Antibody edits at the FliW interface

The target is flagellar assembly factor FliW: MFILRLFSPAFGEIEADESQIFSFPEGLPGFSHLKKFLLIRHRDNSPFFFLIAIDEPEIYFILIEPSRLLADYHVELSCEQQGLLHLSEETPVLSLNIVRIPPEAKEMIINLKAPVVFNLQEKIARQIILDADYPVRYPIPLSKVKEKADAGTK

The starting antibody Fv, numbered sequentially along each chain: VH: QVQLQQSGPGLVKPSQTLSLTCAISGDSVSSREAAWNWIRQSPSRGLEWLGRTYYRMNWVNDYAESVKSRITINPDTSKNQFSLQLNSVTPEDTAVYYCARDLYETYMIMGAFDIWGQGTMVTVSS VL: DIQMTQSPSSLSASVGDRVTITCRTSQRINSYLHWYQQKPGKAPKLLIKAVSTLQSGVPSRFSGSGSGTDFTLTISSLQPEDFATYYCQQSDTFGQGTKVEIK

Folding the sequences together gives this model.
Amino acid sequence: MFILRLFSPAFGEIEADESQIFSFPEGLPGFSHLKKFLLIRHRDNSPFFFLIAIDEPEIYFILIEPSRLLADYHVELSCEQQGLLHLSEETPVLSLNIVRIPPEAKEMIINLKAPVVFNLQEKIARQIILDADYPVRYPIPLSKVKEKADAGTK
Amino acid sequence: QVQLQQSGPGLVKPSQTLSLTCAISGDSVSSREAAWNWIRQSPSRGLEWLGRTYYRMNWVNDYAESVKSRITINPDTSKNQFSLQLNSVTPEDTAVYYCARDLYETYMIMGAFDIWGQGTMVTVSS
Amino acid sequence: DIQMTQSPSSLSASVGDRVTITCRTSQRINSYLHWYQQKPGKAPKLLIKAVSTLQSGVPSRFSGSGSGTDFTLTISSLQPEDFATYYCQQSDTFGQGTKVEIK
Repeated sequence: MFILRLFSPAFGEIEADESQIFSFPEGLPGFSHLKKFLLIRHRDNSPFFFLIAIDEPEIYFILIEPSRLLADYHVELSCEQQGLLHLSEETPVLSLNIVRIPPEAKEMIINLKAPVVFNLQEKIARQIILDADYPVRYPIPLSKVKEKADAGTK
Repeated sequence: QVQLQQSGPGLVKPSQTLSLTCAISGDSVSSREAAWNWIRQSPSRGLEWLGRTYYRMNWVNDYAESVKSRITINPDTSKNQFSLQLNSVTPEDTAVYYCARDLYETYMIMGAFDIWGQGTMVTVSS
Repeated sequence: DIQMTQSPSSLSASVGDRVTITCRTSQRINSYLHWYQQKPGKAPKLLIKAVSTLQSGVPSRFSGSGSGTDFTLTISSLQPEDFATYYCQQSDTFGQGTKVEIK
């Protein structure tokens, strides 16, 4: 088991194994030069994840698992998009959405239009723009996130 | 309020270098959420993206393939501006030149030019 | 390279008309599609970003939709200030424009 160690100003020293590293062949929009990211869950039972650039660990994104909050949200990929991610019917997939929590805000803003989709077998990922008419800026109260988290602890 | 103010000569002779400057107010050229672009417009080519410069951990430049061998875009953090240099111009480079900002937000809305400079008509003629 | 074709290239309309402009890409795009308005002698103005998100300060009569290779800009009730040229754009590529003229 290989252990990756890196320092992030936001997270301090991070220790993770190779299974948490994903290749982003095209990076992310505005960060196309960043090809490798570390995916870590915020903590047990949290819907939040952090996606940390390995080569520039000051850069990170906050992701949320939308199924924990939005029952009607469905990620449907075209055949072309499935091919870009090397997906078949048996491939394990994780879909997460980028969020922004503005300073002092009571809301977080979720990009439902463009989830980040992870091929868990090949360890590749891409941000995918869905055909479905989802909003790029979906506000949700932070109280709703706390409510779901508290219910899950029981 | 973010504003972009362009400056530079409107007449350039063939084979010379076109040089324009875009001054930024209300934002920083080194903003980690922005990219700073040059776009031109002519009757024959329409709107044509030329390139951009932006700062994340380092300065990054992207140039359109059609001008890649002739273009340089430089940021100047001390003056809070960025420049365009286009070498070896021909009359086909005659256009209105715009500088523009695209804003990279954590919502991942990319490549939308939300703030434009006023435009500079550049004529390449003897 | 992805080619972007707008239809129509020009149109004539009256105040109050519903106007629909289409943008077709040569293949599925991996980026957001945006719409701009440009009046003579002025820089383009961002109207709609990411297919359907209205830019701040843009009137609600403007709307966008579409996916894959086919995208539309709709003006529900044309106003005198809407006579302009409209452009779609994704990544580093713009459509050729659609000129909306008074009838």

All structures and outcomes here are computed predictions, and none has been checked by experiment.

1. What happens when the starting design, the first parent, takes VH methionine 108 to lysine and VL serine 52 to arginine? The methionine, in CDR-H3, only grazes target Ile98, Asn111 and Gln127, while the CDR-L2 serine brushes target Asp133. Result: Predicted binding is weaker, and the parent stays. The mutant has no reliable modelled position on FliW, so contacts cannot show which added positive charge is responsible.

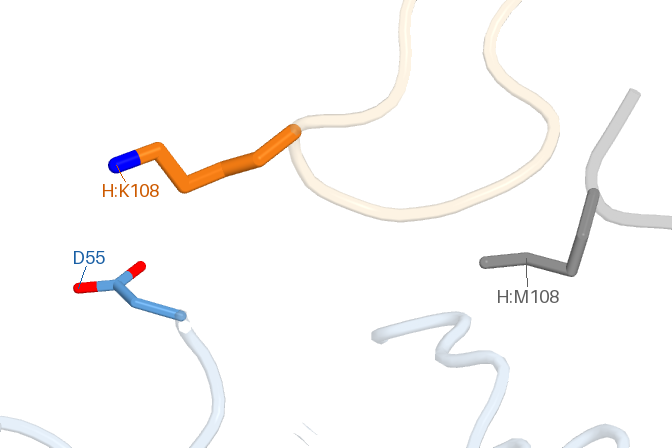
VH methionine 108 to lysine near target Asp55, with the old binder laid onto the new pose, the old side chain gray, the new one orange and the target blue. Dashes in these pictures mark polar contacts in a single prediction; some don't hold up in repeat predictions, and the text doesn't count them.

2. What about VH methionine 108 to phenylalanine with VL tyrosine 32 to methionine? VH Met108 makes only glancing contact, while the CDR-L1 tyrosine hydrogen-bonds to target Asn111 and rests against target Ile129. Result: The mutant underperforms in silico and is dropped. Its placement is too uncertain to assign contacts. Losing the tyrosine's ring and hydroxyl is a plausible cost, but the two edits are not separated.

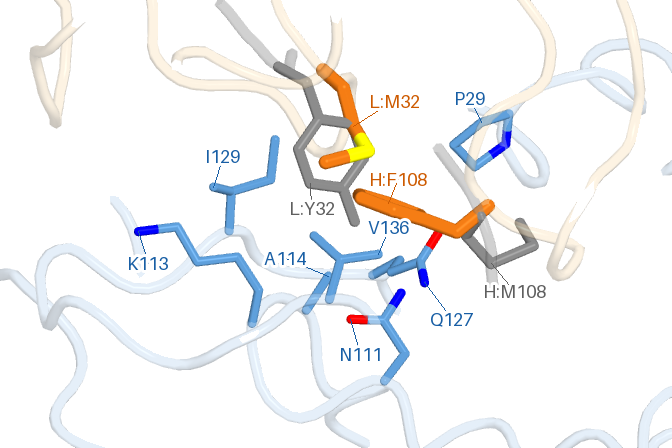
VH methionine 108 to phenylalanine and VL tyrosine 32 to methionine, with target Asn111, Gln127, Ile129 and Val136.

3. How do VH tyrosine 107 to glutamate and VH methionine 108 to leucine fare? In CDR-H3, the tyrosine lies against target Arg100, and the methionine skims target Ile98, Asn111 and Gln127. Result: Predicted affinity is about level, so the parent stays. The binder shifts, with the glutamate forming a salt bridge to target Arg137 and the leucine meeting target Phe31 and Phe61. Both pairings suit the chemistry, but losses such as the bond from VH Arg56 to the target Gly30 backbone may offset them.

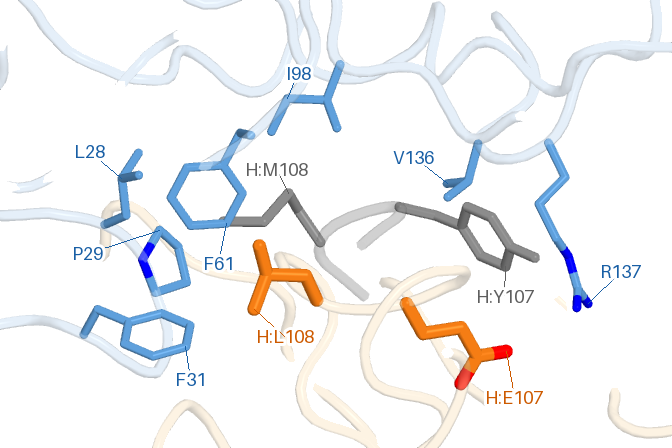
VH tyrosine 107 to glutamate and methionine 108 to leucine, with target Phe31, Phe61 and Arg137.

4. What follows from VH valine 60 to tyrosine plus VH methionine 108 to phenylalanine? The CDR-H2 valine has no lasting target contact, and the methionine very little. Result: Predicted binding is stronger, and this mutant becomes the parent. The tyrosine reaches target His33 and hydrogen-bonds to target Glu56. The phenylalanine settles among target Ile98, Val99, Arg100, Asn111 and Val136, where a broad ring probably covers the partly hydrophobic surface better than a slender methionine. Either edit, or both, could supply the gain.

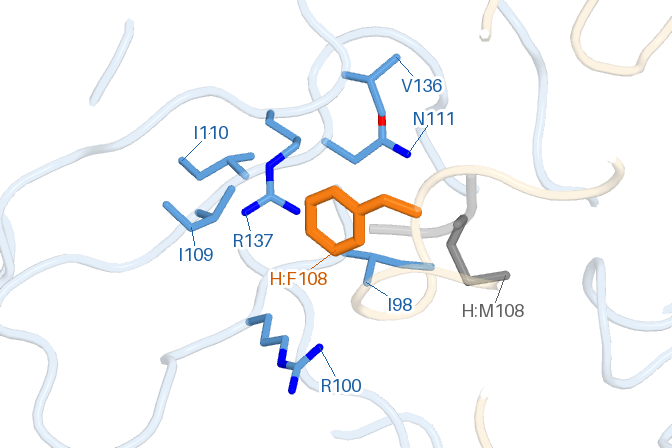
VH methionine 108 to phenylalanine, with target Ile98, Arg100, Asn111 and Val136.

5. What do VH methionine 57 to arginine and VH tyrosine 107 to leucine do? The CDR-H2 methionine touches target Glu56, Glu58 and Ile59. In this parent, the tyrosine has left target Arg100 for target Phe31 and Phe61. Result: Predicted binding hardly changes, and neither edit is kept. The arginine forms a salt bridge with target Glu58. The leucine contacts target Leu28, Phe31, Phe61 and Ile98, and its backbone bonds to target Asn111. VH Arg56 loses its contacts with target Gly30 and His33, perhaps cancelling the benefit.

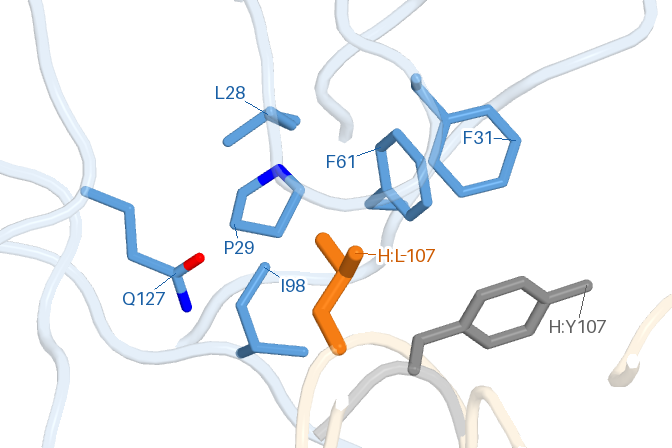
VH tyrosine 107 to leucine, with target Leu28, Phe31, Phe61 and Ile98.

6. What if the edits are VH methionine 57 to lysine and VH tyrosine 107 to serine? Again the methionine lies along target Glu56, Glu58 and Ile59, and the tyrosine against target Phe31 and Phe61. Result: The mutant roughly ties in silico, leaving the parent in place. The lysine touches both glutamates, bonding to target Glu56 through its own backbone, and the serine sits by target Val99 and Arg100. The aromatic contact at VH 107 appears replaceable.

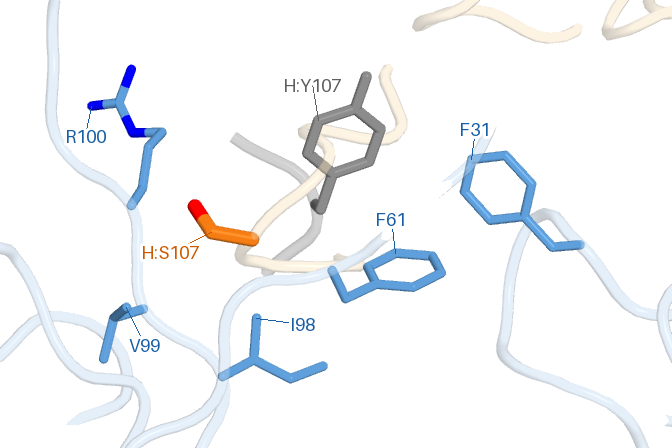
VH tyrosine 107 to serine, with target Phe31, Phe61, Val99 and Arg100.

7. How does VH tyrosine 107 to methionine do alone? The ring being replaced leans on target Phe31 and Phe61. Result: Predicted affinity holds about steady, and the edit is set aside. Methionine meets the same two phenylalanines, suggesting that a flexible hydrophobic chain can stand in for the ring.

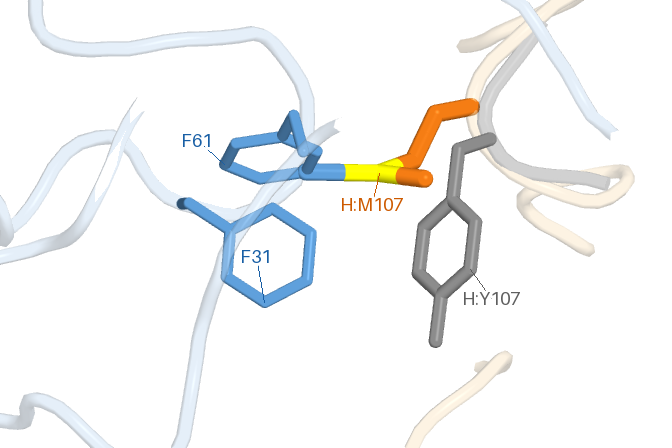
VH tyrosine 107 to methionine, with target Phe31 and Phe61.

8. What comes of VH tyrosine 107 to glycine with VL lysine 49 to tyrosine? VH Tyr107 contacts target Phe31 and Phe61, while the framework lysine has no consistent target partner. Result: Predicted affinity rises, and both edits enter the parent. The glycine backbone hydrogen-bonds to target Asn111 and Gln127, perhaps because the loop can approach more closely without a side chain. VL Tyr49 lies against target Arg137 and hydrogen-bonds to it, and VH Glu105 gains a salt bridge to target Arg100. Neither edit can be credited alone.

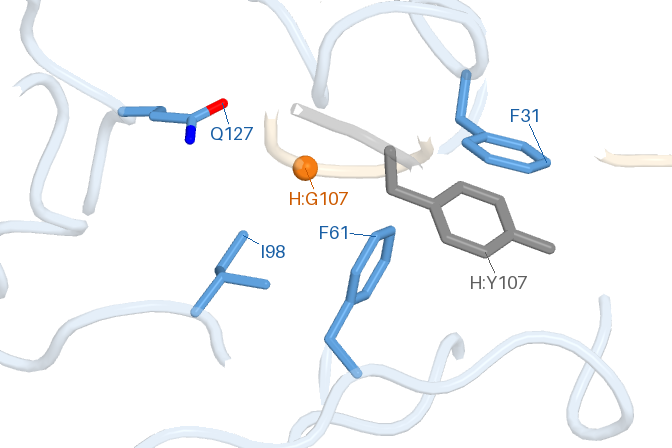
VH tyrosine 107 to glycine, with target Phe31, Phe61, Ile98 and Gln127.

9. What about VH glutamate 105 to alanine with VL tyrosine 49 to lysine? The CDR-H3 glutamate forms salt bridges with target Arg100 and Arg137, and the tyrosine also engages the latter. Result: The predicted loss is large, so the parent stays. The alanine scarcely reaches target Arg100, and the lysine finds no stable contact. Stripping the two arginines of these partners is the likely cause, though each edit's share is unknown.

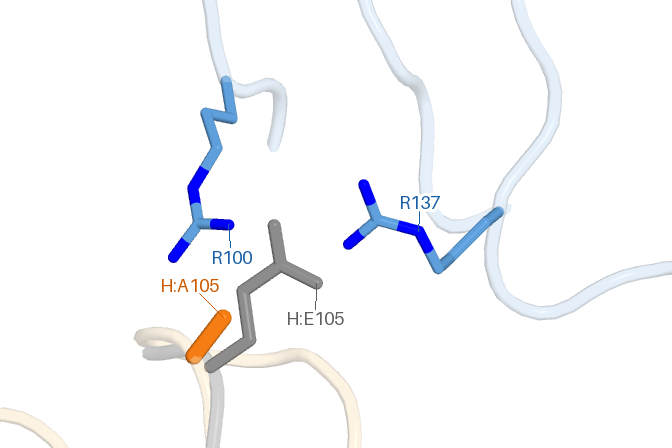
VH glutamate 105 to alanine, with target Arg100 and Arg137.

10. What does VH phenylalanine 108 to tyrosine change? The ring is now surrounded by target Ile98, Val99, Arg100, Ile109, Ile110, Asn111 and Val136. Result: Predicted binding is much the same, and phenylalanine is retained. The tyrosine touches only target Ile98 and Asn111, hydrogen-bonding to the latter. That bond, with new ones from VH Tyr54 to target Ser32 and His33, may compensate for reduced packing.

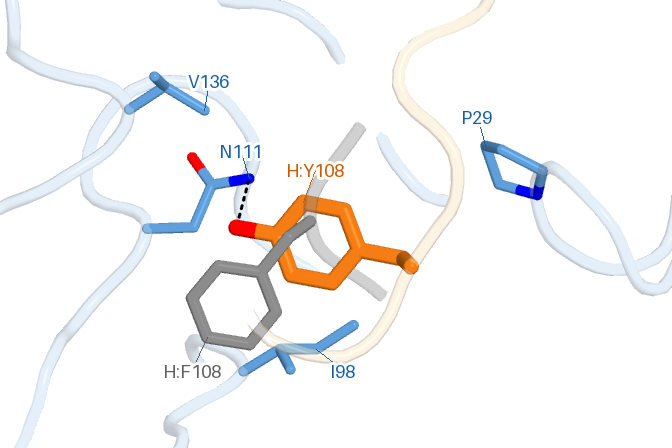
VH phenylalanine 108 to tyrosine, with target Pro29, Ile98, Asn111 and Val136 and the old binder laid onto the new pose.

11. How does VH methionine 110 to tryptophan fare? This CDR-H3 methionine rests on the target loop at Pro29 and Gly30. Result: There is a large predicted gain, and the mutant becomes the parent. Tryptophan keeps the contact with target Pro29 and extends to target Gln127 on a strand, so its wide, rigid ring plausibly fills the space between them. Elsewhere, VH Arg56 regains its bond to the target Gly30 backbone, and the VL Gly68 backbone bonds to target Asp131.

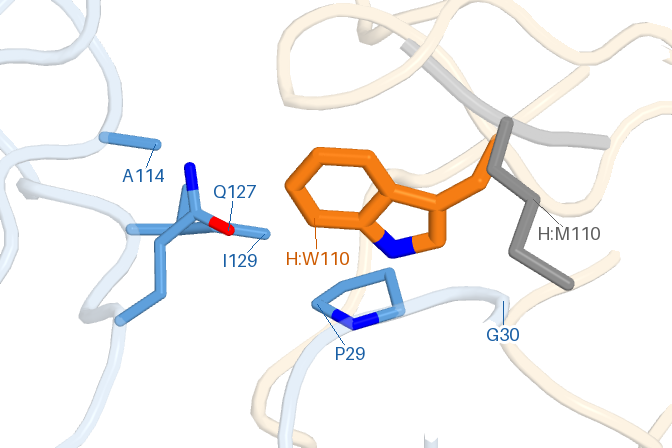
VH methionine 110 to tryptophan, with target Pro29, Gly30 and Gln127.

12. What happens with VH phenylalanine 108 to glutamate? The ring occupies the patch that includes target Ile98, Val99, Ile109, Ile110 and Val136. Result: Predicted affinity falls sharply, and the edit is discarded. The glutamate leaves those hydrophobic residues to form salt bridges with target Arg100 and Arg137, while VH Gly107 loses its bond to target Gln127. Favorable charge pairs apparently cannot replace the ring's packing.

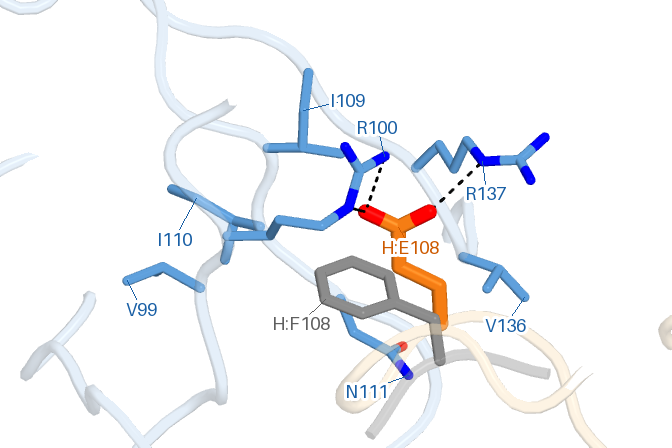
VH phenylalanine 108 to glutamate, with target Val99, Arg100, Val136 and Arg137.

13. What do VH isoleucine 109 to methionine and VL arginine 28 to tyrosine bring? The CDR-H3 isoleucine touches target Val136. The CDR-L1 arginine forms salt bridges with target Glu80 and Asp131 and contacts target Gln81. Result: The mutant performs about equally in silico, so the parent stays. The methionine keeps the valine contact. The tyrosine lies along target Glu80, Gln81 and Leu84 and hydrogen-bonds to the glutamine, seemingly an even trade of salt bridges for contact with the helix.

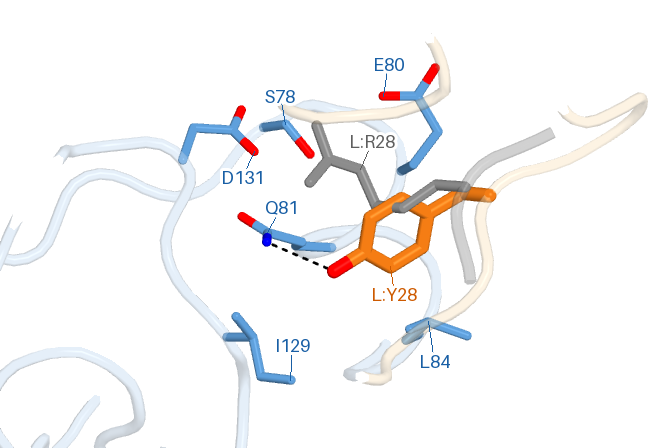
VL arginine 28 to tyrosine, with target Glu80, Gln81, Leu84 and Asp131.

14. What follows from VH tryptophan 110 to leucine? The tryptophan spans target Pro29 and Gln127. Result: Predicted binding is far weaker, and tryptophan is kept. The binder shifts, the leucine merely brushes target Val136, and VH Arg56 and VH Tyr104 lose their bonds to the target backbone. Like methionine, leucine is probably too small to span this site.

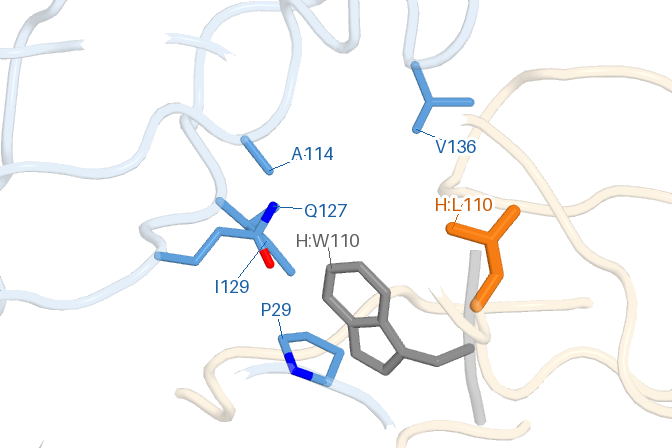
VH tryptophan 110 to leucine, with target Pro29, Gln127 and Val136.

The best design overall is mutant 11, with far stronger predicted binding than the start and a confidently modelled interface. Its accumulated edits give it VH Tyr60, Gly107, Phe108 and Trp110, and VL Tyr49.

Its sequence is: VH: QVQLQQSGPGLVKPSQTLSLTCAISGDSVSSREAAWNWIRQSPSRGLEWLGRTYYRMNWYNDYAESVKSRITINPDTSKNQFSLQLNSVTPEDTAVYYCARDLYETGFIWGAFDIWGQGTMVTVSS VL: DIQMTQSPSSLSASVGDRVTITCRTSQRINSYLHWYQQKPGKAPKLLIYAVSTLQSGVPSRFSGSGSGTDFTLTISSLQPEDFATYYCQQSDTFGQGTKVEIK

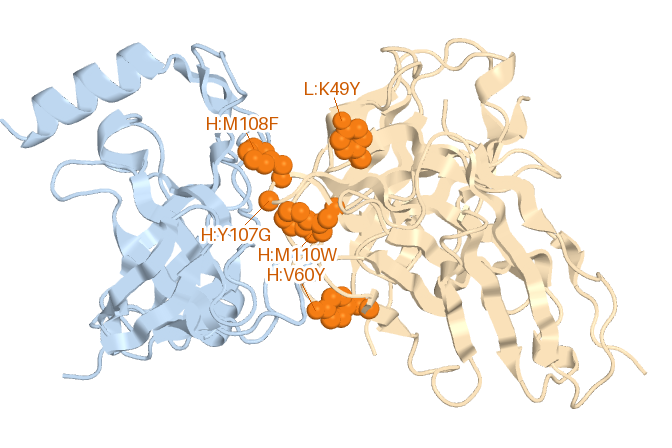
The whole final complex, with FliW pale blue, the binder pale orange and side chains that differ from the start as orange spheres.

The predictions favor an interface centered on CDR-H3. The clearest preferences are tryptophan at VH 110, spanning target Pro29 and Gln127, and an aromatic ring at VH 108, by target Ile98 and Asn111. Paired edits also support an acid at VH 105 facing target Arg100 and Arg137, glycine at VH 107 for backbone hydrogen bonds, and tyrosines that both pack and hydrogen-bond at VH 60, VL 32 and VL 49. VH 57, VH 109 and VL 28 appear more tolerant.

The predictions argue against smaller aliphatic side chains at VH 110, against charge at VH 108 even when it forms salt bridges, and against removing VH Glu105 and VL Tyr49 together from beside the target's arginines.